A binder for this site on a MarR family transcriptional regulator from Actinomycetes faced a mixed chemical problem. The surface combined a loop containing glycine, histidine, proline and methionine with helices in which leucines lay among charged residues. Covering such a surface means burying nonpolar groups while accommodating the polar ones beside them.

Target sequence: MNAHDDGAPRQPFDALAILRDAGHPVDMLTERQRQVFAGLTRPEVELLNSIKSRLDAAADEVEGHDLKLV

Starting antibody Fv: VH: QVQLVQSGAEVKKPGASVKVSCKASGYTIITDAMNWMRQAPGQGLEWMGWIYEYFGLTTYADKFQGRVTFTLDTSISTAYMELSRLRSDDTAVYYCARPEKSNSPYLAYWGQGTLVTVSS VL: DVVMTQSPLSLPVTLGQPASISCRSSQSVLDDDGYYFLHWYLQKPGQSPQLLIYLASNRASGVPDRFSGSGSGTDFTLKISRVEAEDVGVYYCMQTIQMPFTFGQGTKLEIK

Predicted starting complex, target first:
């Protein structure tokens, strides 16, 4: 017998898991620090991850090309 | 290829400060966890702390709290460790190191080490 | 603090023979997801430490398969199935389950 999901999300929002999946070093934080980040809202986590992704992509572009320093 | 290249050896007198640099190449240091360790001559390794600038976090081991400061200069991809009020027992090789991936709980890439000698 | 205790501290080995190094932690290094945050490093003479084994049993990239890690709870072992000349150096275990991160005292492996 399969559990039936009535369409409502049953999985709690897990900020630390989403942050870890985006590449943040959550496993190296203290327990107190982890509790702070575990309390973030979904929009806060999404913003952190979006900005990190954009920073990582910008570093790849700079590494591949000389900067516009000239 | 990730490389960490540290500044050269330093000789200091007791009471002085030293600032060791660690230049990262291969990607940005803003989104990475930079760790600092030291090793006194003939001794084992000792973790000093870490910095993850993206979260604005810096953690120092209690032994160094109040004497050590970690900073970054992201414009030149360089991390710094400054240790103040030096004593002769601060003589050691200082290492920067980072995880293989920013989310890994283990240090995969190490700088070549910087010998700091503190003598009167 | 988590105290890491290595045994032996000095390990003379004949070329081609196996070697085994023990690391014991003063408390569990197991995380909530079932991983042991215990890692092994080799520091060859005059070099920086290099990662050998991460999360108790995983070989780092480029590490020969004669190196293996095992253990659970508080007791961990690094094994070298056949010691080669380039394996000389000091071996350290390190825990990263709790700050401050700590290393064992080191095991100096030498060819006798």
């Amino acid at each position: 017998m399969n559990a039936h999901d009535d369409g409502a999300p049953r999985q709690p929002f897990d900020a630390l898991a989403i942050l870890r999946d985006a590449g943040h070093p959550v496993d190296m934080l203290t327990e107190r620090q982890r509790q702070v980040f575990a309390g973030l809202t979904r929009p806060e986590v999404e913003l952190l991850n979006s900005i990190k992704s954009r920073l990582d992509a910008a570093a790849d572009e700079v590494e591949g090309h000389d900067l516009k320093l000239v | 290829q990730v490389q960490l290249v540290q500044s050269g050896a330093e000789v200091k007198k007791p009471g002085a400060s030293v600032k060791v640099s660690c230049k990262a190449s291969g990607y940005t240091i803003i989104t990475d966890a930079m760790n600092w360790m030291r090793q006194a001559p003939g001794q084992g390794l000792e973790w000093m702390g870490w910095i993850y600038e993206y979260f604005g976090l810096t953690t120092y081991a209690d032994k160094f709290q109040g004497r050590v400061t970690f900073t970054l200069d992201t414009s030149i991809s360089t991390a710094y460790m400054e240790l103040s009020r030096l004593r002769s027992d601060d003589t050691a090789v200082y290492y920067c190191a980072r995880p293989e991936k920013s989310n890994s709980p283990y240090l995969a890439y190490w700088g070549q080490g910087t010998l700091v000698t503190v003598s009167s | 603090d988590v105290v890491m205790t290595q045994s032996p501290l000095s390990l003379p080995v004949t070329l081609g023979q196996p070697a085994s190094i023990s690391c014991r932690s003063s408390q569990s290094v197991l995380d909530d997801d079932g991983y042991y945050f215990l890692h092994w490093y080799l520091q060859k003479p005059g070099q920086s430490p290099q990662l050998l084994i991460y999360l108790a049993s995983n070989r780092a990239s480029g590490v020969p398969d004669r190196f293996s890690g095992s253990g659970s709870g508080t007791d961990f072992t690094l094994k070298i199935s056949r010691v080669e000349a380039e394996d000389v150096g000091v071996y350290y275990c390190m825990q990263t389950i709790q700050m401050p991160f700590t290393f064992g005292q080191g095991t100096k492996l030498e060819i006798k």

All structures and binding changes described here were computed, not measured. H: and L: mark the binder's heavy and light chains, and unprefixed residues belong to the target. Numbering is sequential along each chain and follows no antibody scheme. Each mutant was made from, and compared with, the running best, initially the starting Fv.

### Mutant 1: two CDR-H2 tyrosines

H:Tyr52→Phe/H:Tyr54→Trp was predicted to bind worse than the start. One substitution removed a hydroxyl and the other enlarged a ring. Neither design could be placed reliably on the target, so contacts offered no explanation.

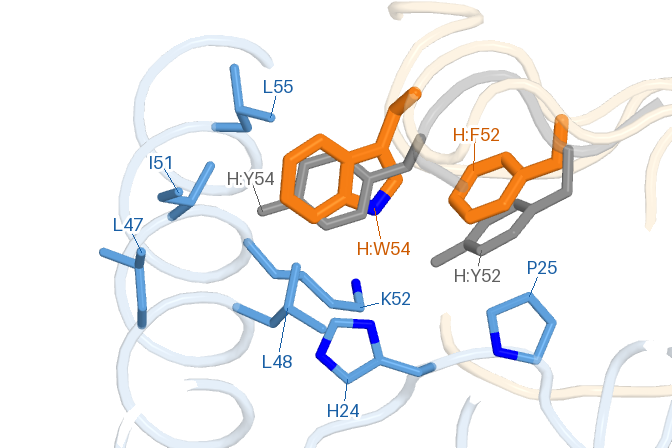
H:Tyr52→Phe/H:Tyr54→Trp near target His24, Pro25, Leu48 and Lys52, with old side chains gray, new ones orange and target residues blue. These views use one predicted model apiece and draw its polar contacts as dashes; the text follows the consensus of the predictions, so the two can differ.

### Mutant 2: CDR-H3 and a CDR-L1 charge reversal

H:Ser102→Ala/L:Asp33→Arg was predicted to bind better and became the running best. The complex now had a well-defined arrangement, in which L:Arg33 formed a salt bridge with Asp27 and lay against Arg20 despite their shared charge. H:Ala102 only grazed Gly23 and Pro25. Offering Asp27 a cation in place of another carboxylate seemed the likelier benefit, although the substitutions were not tested separately.

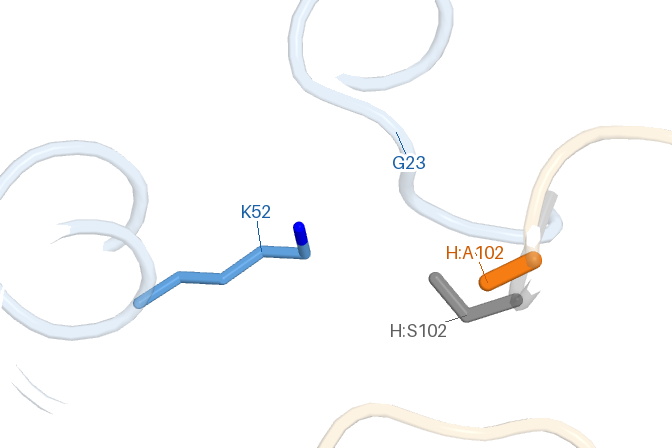
H:Ser102→Ala with target Gly23 and Lys52.

### Mutant 3: threonine in CDR-H3

H:Asn103→Thr was predicted to be damaging. The asparagine had rested on Gly23 and made two hydrogen bonds, one from its side chain to the Arg20 backbone and one between its own backbone and that of Gly23. With threonine, the binding geometry became uncertain. A shorter, β-branched side chain may have fitted this stretch of main chain poorly.

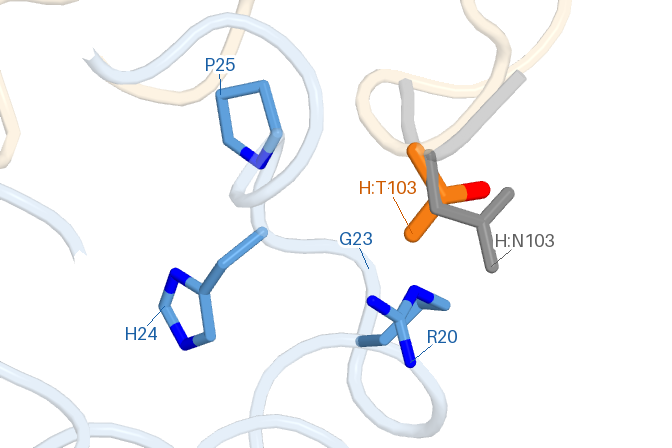
H:Asn103→Thr with target Arg20, Gly23, His24 and Pro25.

### Mutant 4: methionine and glutamate

The model predicted worse binding for H:Tyr52→Met/H:Asn103→Glu. H:Tyr52 had hydrogen-bonded to His24 and packed against Pro25, and methionine offered neither a hydroxyl nor a ring. Glutamate added length and charge where H:Asn103 had met the target backbone. No dependable complex emerged, and either substitution could have been responsible.

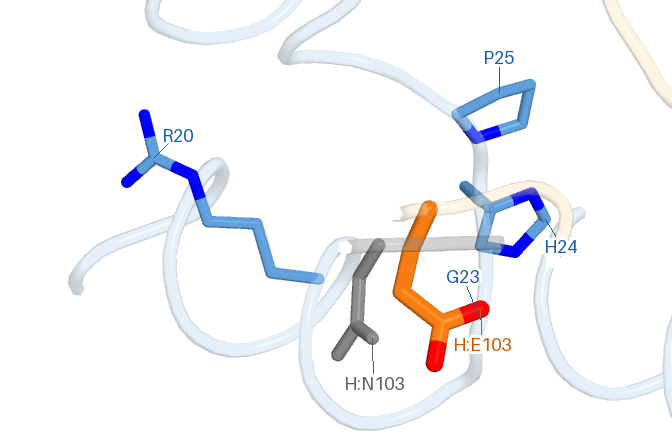
H:Asn103→Glu with target Arg20, Gly23, His24 and Pro25.

### Mutant 5: serine in CDR-H2

H:Tyr52→Ser was predicted to bind far worse, and the Fv no longer had a clear placement. Serine kept a hydroxyl, but on a much shorter side chain. The tyrosine ring had probably done two jobs, covering Pro25 and holding its hydroxyl within reach of His24.

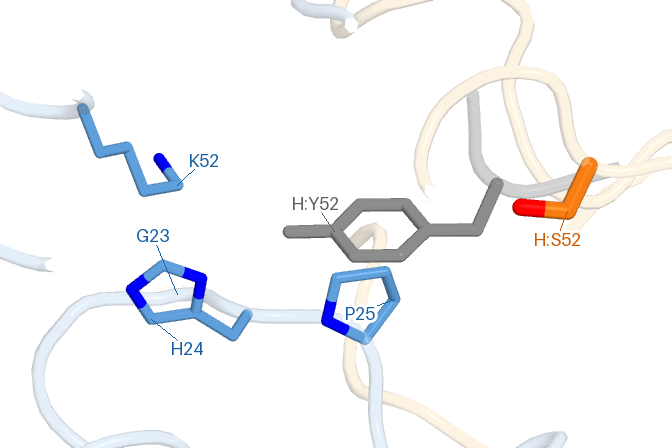
H:Tyr52→Ser with target Gly23, His24, Pro25 and Lys52.

### Mutant 6: charges for aromatics

H:Tyr54→Asp/L:Phe101→Arg was predicted to be tolerated, with no clear gain, and was not kept. H:Tyr54 had contacted His24, Leu48, Ile51, Lys52 and Leu55 and hydrogen-bonded to the Leu48 and Lys52 backbones, whereas aspartate only brushed that helix. L:Arg101 still lay against Met28, as phenylalanine had.

H:Thr31 lost its contacts with Lys52 and Asp56, and H:Ala33 left Pro25. However, H:Phe55 gained packing with Leu19, Leu29 and Leu48, which may have compensated.

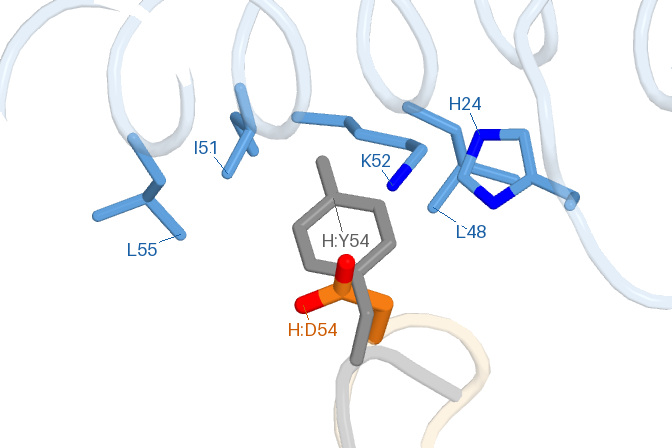
H:Tyr54→Asp with target His24, Leu48, Ile51, Lys52 and Leu55.

### Mutant 7: tyrosines in CDR-H1 and CDR-H2

H:Tyr27→His/H:Tyr52→Val was predicted to be severely damaging and gave no trustworthy binding geometry. H:Tyr27 had made only marginal contact with Glu63, while H:Tyr52 had engaged both His24 and Pro25. Given the serine result, valine was the stronger suspect, though histidine could have contributed.

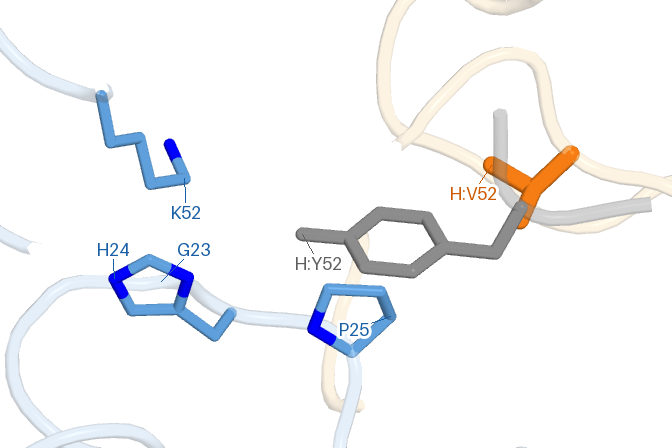
H:Tyr52→Val with target Gly23, His24, Pro25 and Lys52.

### Mutant 8: neighbors in CDR-H3

Predicted binding was essentially unchanged by H:Ala102→Val/H:Asn103→Asp, so the running best stood. Valine made no persistent contact where alanine had skimmed the loop. Aspartate lost the asparagine's hydrogen bonds and only just reached Arg20, while H:Thr31 gained packing with Leu55. Those bonds were apparently dispensable here, perhaps because aspartate preserved asparagine's shape and brought a negative charge near Arg20.

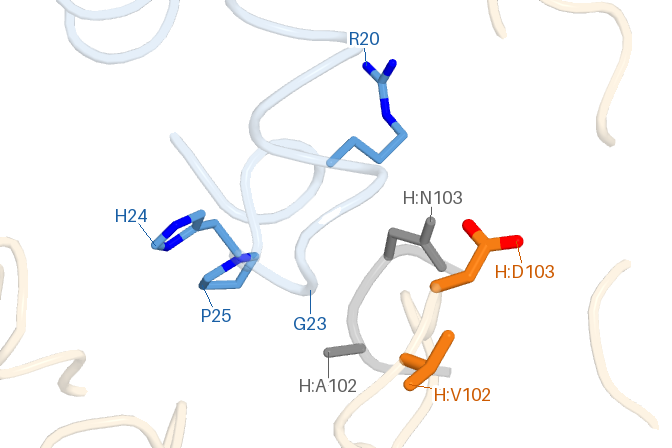
H:Ala102→Val/H:Asn103→Asp with target Arg20, Gly23, His24 and Pro25.

### Mutant 9: aspartate in CDR-H2

H:Tyr52→Asp was predicted to bind worse, and the model could not settle on a complex. Aspartate can hydrogen-bond to histidine, but here it was probably too short to replace the bond to His24, and it had no broad nonpolar face for Pro25.

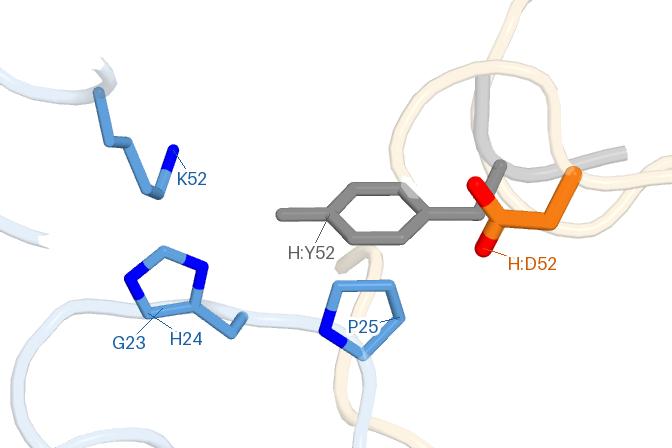
H:Tyr52→Asp with target Gly23, His24, Pro25 and Lys52.

### Mutant 10: proline in CDR-L3

L:Met99→Pro was predicted to be advantageous and was carried forward. Methionine had touched Met28, whereas proline sat against Leu29 and Thr30, farther along the target loop. On the other chain, H:Leu57 gained packing with Phe37 and H:Thr59 a hydrogen bond to Gln33. Because proline restricts its own backbone, it may have shaped CDR-L3 in a way that seated both chains better.

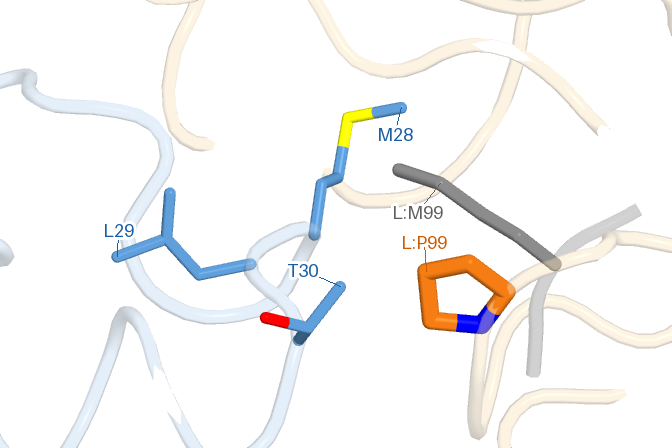
L:Met99→Pro with target Met28, Leu29 and Thr30.

### Mutant 11: leucine in CDR-H2

H:Tyr54→Leu was predicted to bind better and joined the running best. Leucine retained contact with His24, Ile51 and Lys52, but gave up Leu48, Leu55 and both hydrogen bonds to the helix backbone. Its neighbors filled in, with H:Thr31 reaching Leu55 and H:Phe55 reaching Leu48. A smaller hydrophobic side chain plausibly let them approach this largely aliphatic face more closely.

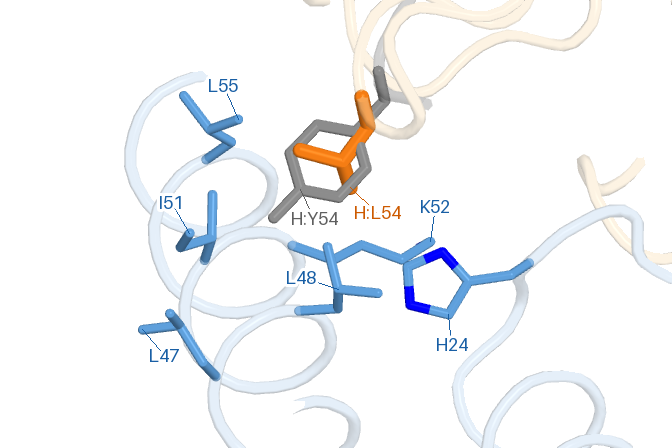
H:Tyr54→Leu with target His24, Leu48, Ile51, Lys52 and Leu55.

### Mutant 12: a CDR-L1 phenylalanine

For L:Phe37→Asn, the prediction was worse binding. The ring had rested against Asp27, and asparagine found no lasting partner on the target. The close approach between the negative charges of L:Asp31 and Asp27 also disappeared, but any relief seemingly failed to repay the lost packing.

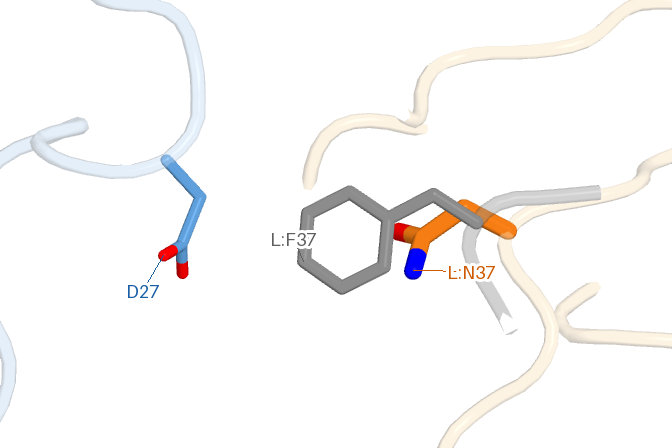
L:Phe37→Asn with target Asp27.

### Mutant 13: serine with a CDR-L1 asparagine

H:Ala102→Ser/L:Asp31→Asn was predicted to be neutral and was not retained. Where alanine had lightly touched Gly23, His24 and Pro25, serine hydrogen-bonded to the Gly23 backbone. L:Asn31 removed a negative charge beside Asp27 but made no stable contact itself. Both changes looked chemically sensible, so the contacts did not explain the lack of gain.

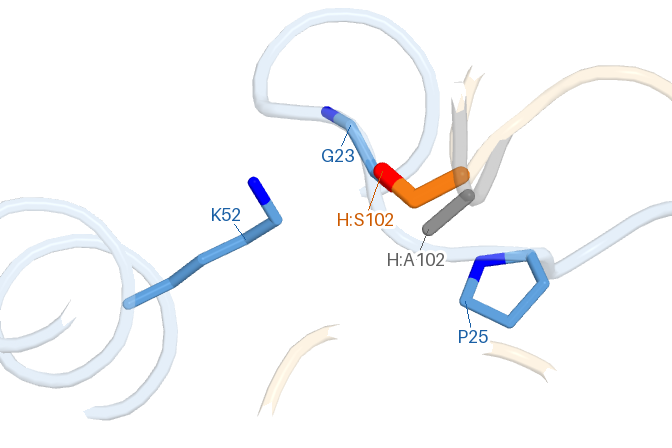
H:Ala102→Ser with target Gly23, Pro25 and Lys52.

### Mutant 14: serine with a CDR-H1 asparagine

H:Thr28→Asn/H:Ala102→Ser was predicted to bind better and became the running best. Serine, the starting residue here, again bonded to the Gly23 backbone. H:Asn28 lay against Ala59 as threonine had, and H:Phe55 lost its contact with Leu48. The hydrogen bond was the visible gain, but it had also appeared in the neutral mutant 13, so the credit could go only to the pair.

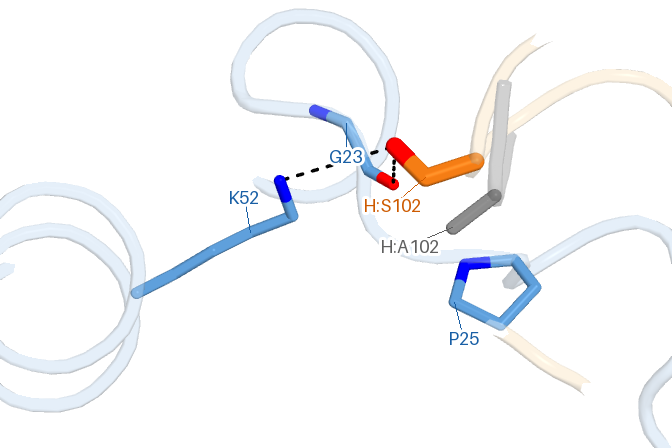
H:Ala102→Ser alongside target Gly23, Pro25 and Lys52.

### Mutant 15: leucine and tyrosine

Far worse binding was predicted for H:Asn103→Leu/L:Phe37→Tyr. Leucine still touched Gly23, but both of the asparagine's hydrogen bonds vanished, as did the one from H:Ser102. L:Tyr37 kept the packing against Asp27 and added a hydrogen bond to it, while H:Ile30 picked up Leu55 and H:Phe55 picked up Leu29. Placing a nonpolar side chain against polar backbone groups was the likelier fault, although a cost from tyrosine could not be excluded.

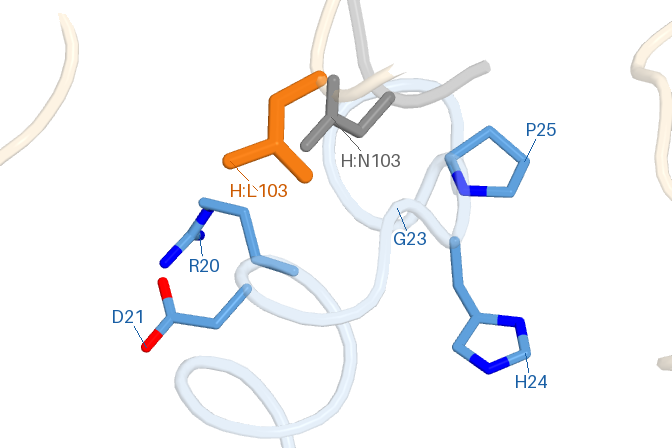
H:Asn103→Leu with target Arg20, Asp21, Gly23, His24 and Pro25.

### Mutant 16: valine in CDR-H1

H:Ala33→Val was predicted to be tolerated, leaving the running best unchanged. Valine kept the Pro25 contact and extended to Met28. H:Trp50 left Pro25, contacted Gln33 and hydrogen-bonded to the Met28 backbone, and H:Phe55 regained Leu48. The added bulk appeared to redistribute contacts without a net benefit.

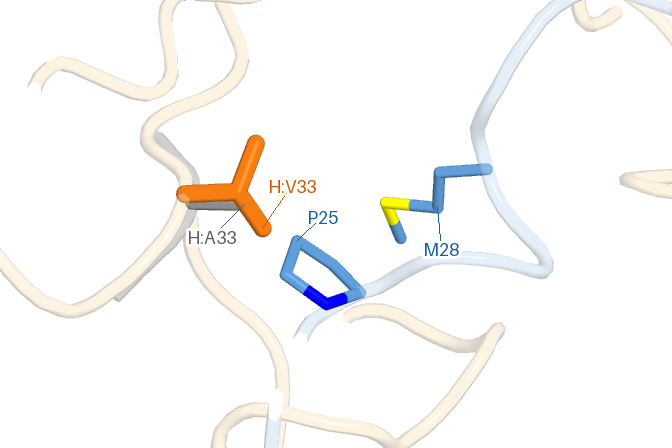
H:Ala33→Val with target Pro25 and Met28.

### Mutant 17: glutamine in CDR-H2

H:Leu54→Gln was predicted to be damaging. In the running best, leucine packed against His24 and Lys52, and glutamine kept Lys52 but traded His24 for Leu55. H:Thr31 also lost its packing with Lys52 and Leu55 and its hydrogen bond to Asp56. The amide may have disturbed the fit that leucine allowed. Polarity alone was an incomplete explanation, since aspartate had been tolerated in mutant 6, albeit relative to tyrosine and with a second substitution.

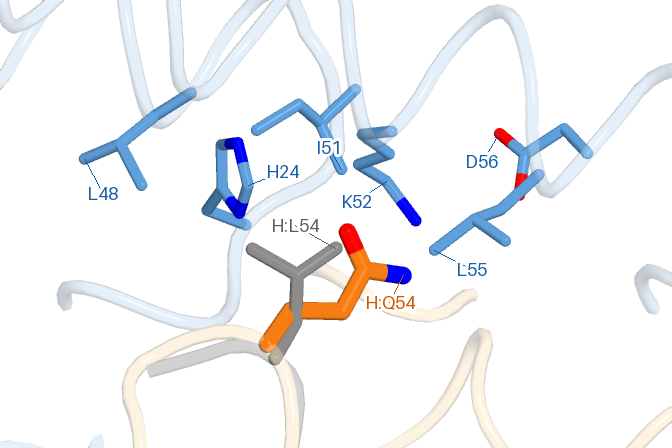
H:Leu54→Gln with target His24, Lys52, Leu55 and Asp56.

### The overall best and the target's preferences

Mutant 14 was the overall best and was predicted to bind far better than the start, with a confidently modelled interface. Its net substitutions were H:Thr28→Asn/H:Tyr54→Leu/L:Asp33→Arg/L:Met99→Pro, with H:Ser102 restored.

Final sequence: VH: QVQLVQSGAEVKKPGASVKVSCKASGYNIITDAMNWMRQAPGQGLEWMGWIYELFGLTTYADKFQGRVTFTLDTSISTAYMELSRLRSDDTAVYYCARPEKSNSPYLAYWGQGTLVTVSS VL: DVVMTQSPLSLPVTLGQPASISCRSSQSVLDDRGYYFLHWYLQKPGQSPQLLIYLASNRASGVPDRFSGSGSGTDFTLKISRVEAEDVGVYYCMQTIQPPFTFGQGTKLEIK

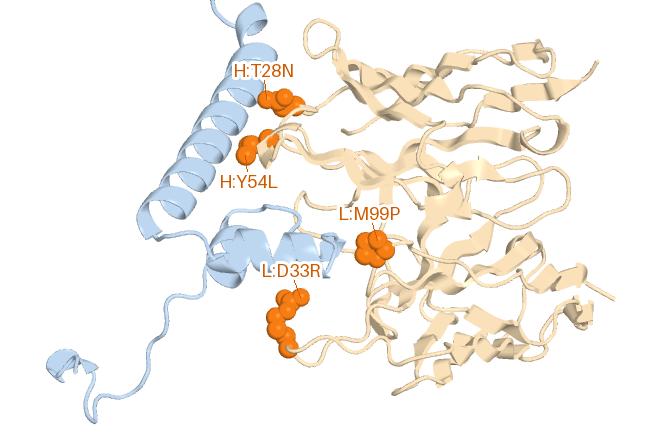
The whole final complex, with the target pale blue, the binder pale orange and side chains that differ from the start as orange spheres.

The predictions favored a binder that followed the target from Arg20 to Thr30 with matching chemistry. His24 and Pro25 were best served by the hydroxyl and ring of H:Tyr52, with H:Ala33 and H:Trp50 also covering Pro25. The Arg20 and Gly23 backbones suited the compact polar side chains of H:Ser102 and H:Asn103. Asp27 appeared to favor a cation at L:33 and an aromatic ring at L:37, while Leu29 and Thr30 suited proline at L:99. Against the helix bearing Lys52, the preference was for a medium-sized hydrophobe, leucine, at H:54, with H:Thr31 bonding to Asp56.

The predictions argued against replacing H:Tyr52, putting threonine at H:103, exchanging L:Phe37 for a small amide, or swapping H:Leu54 for glutamine. Leucine and glutamate at H:103 also looked unfavorable, though each was tested only in a pair. There was more latitude at H:33, which accepted valine, and, in paired substitutions, for arginine at L:101 and aspartate at H:103.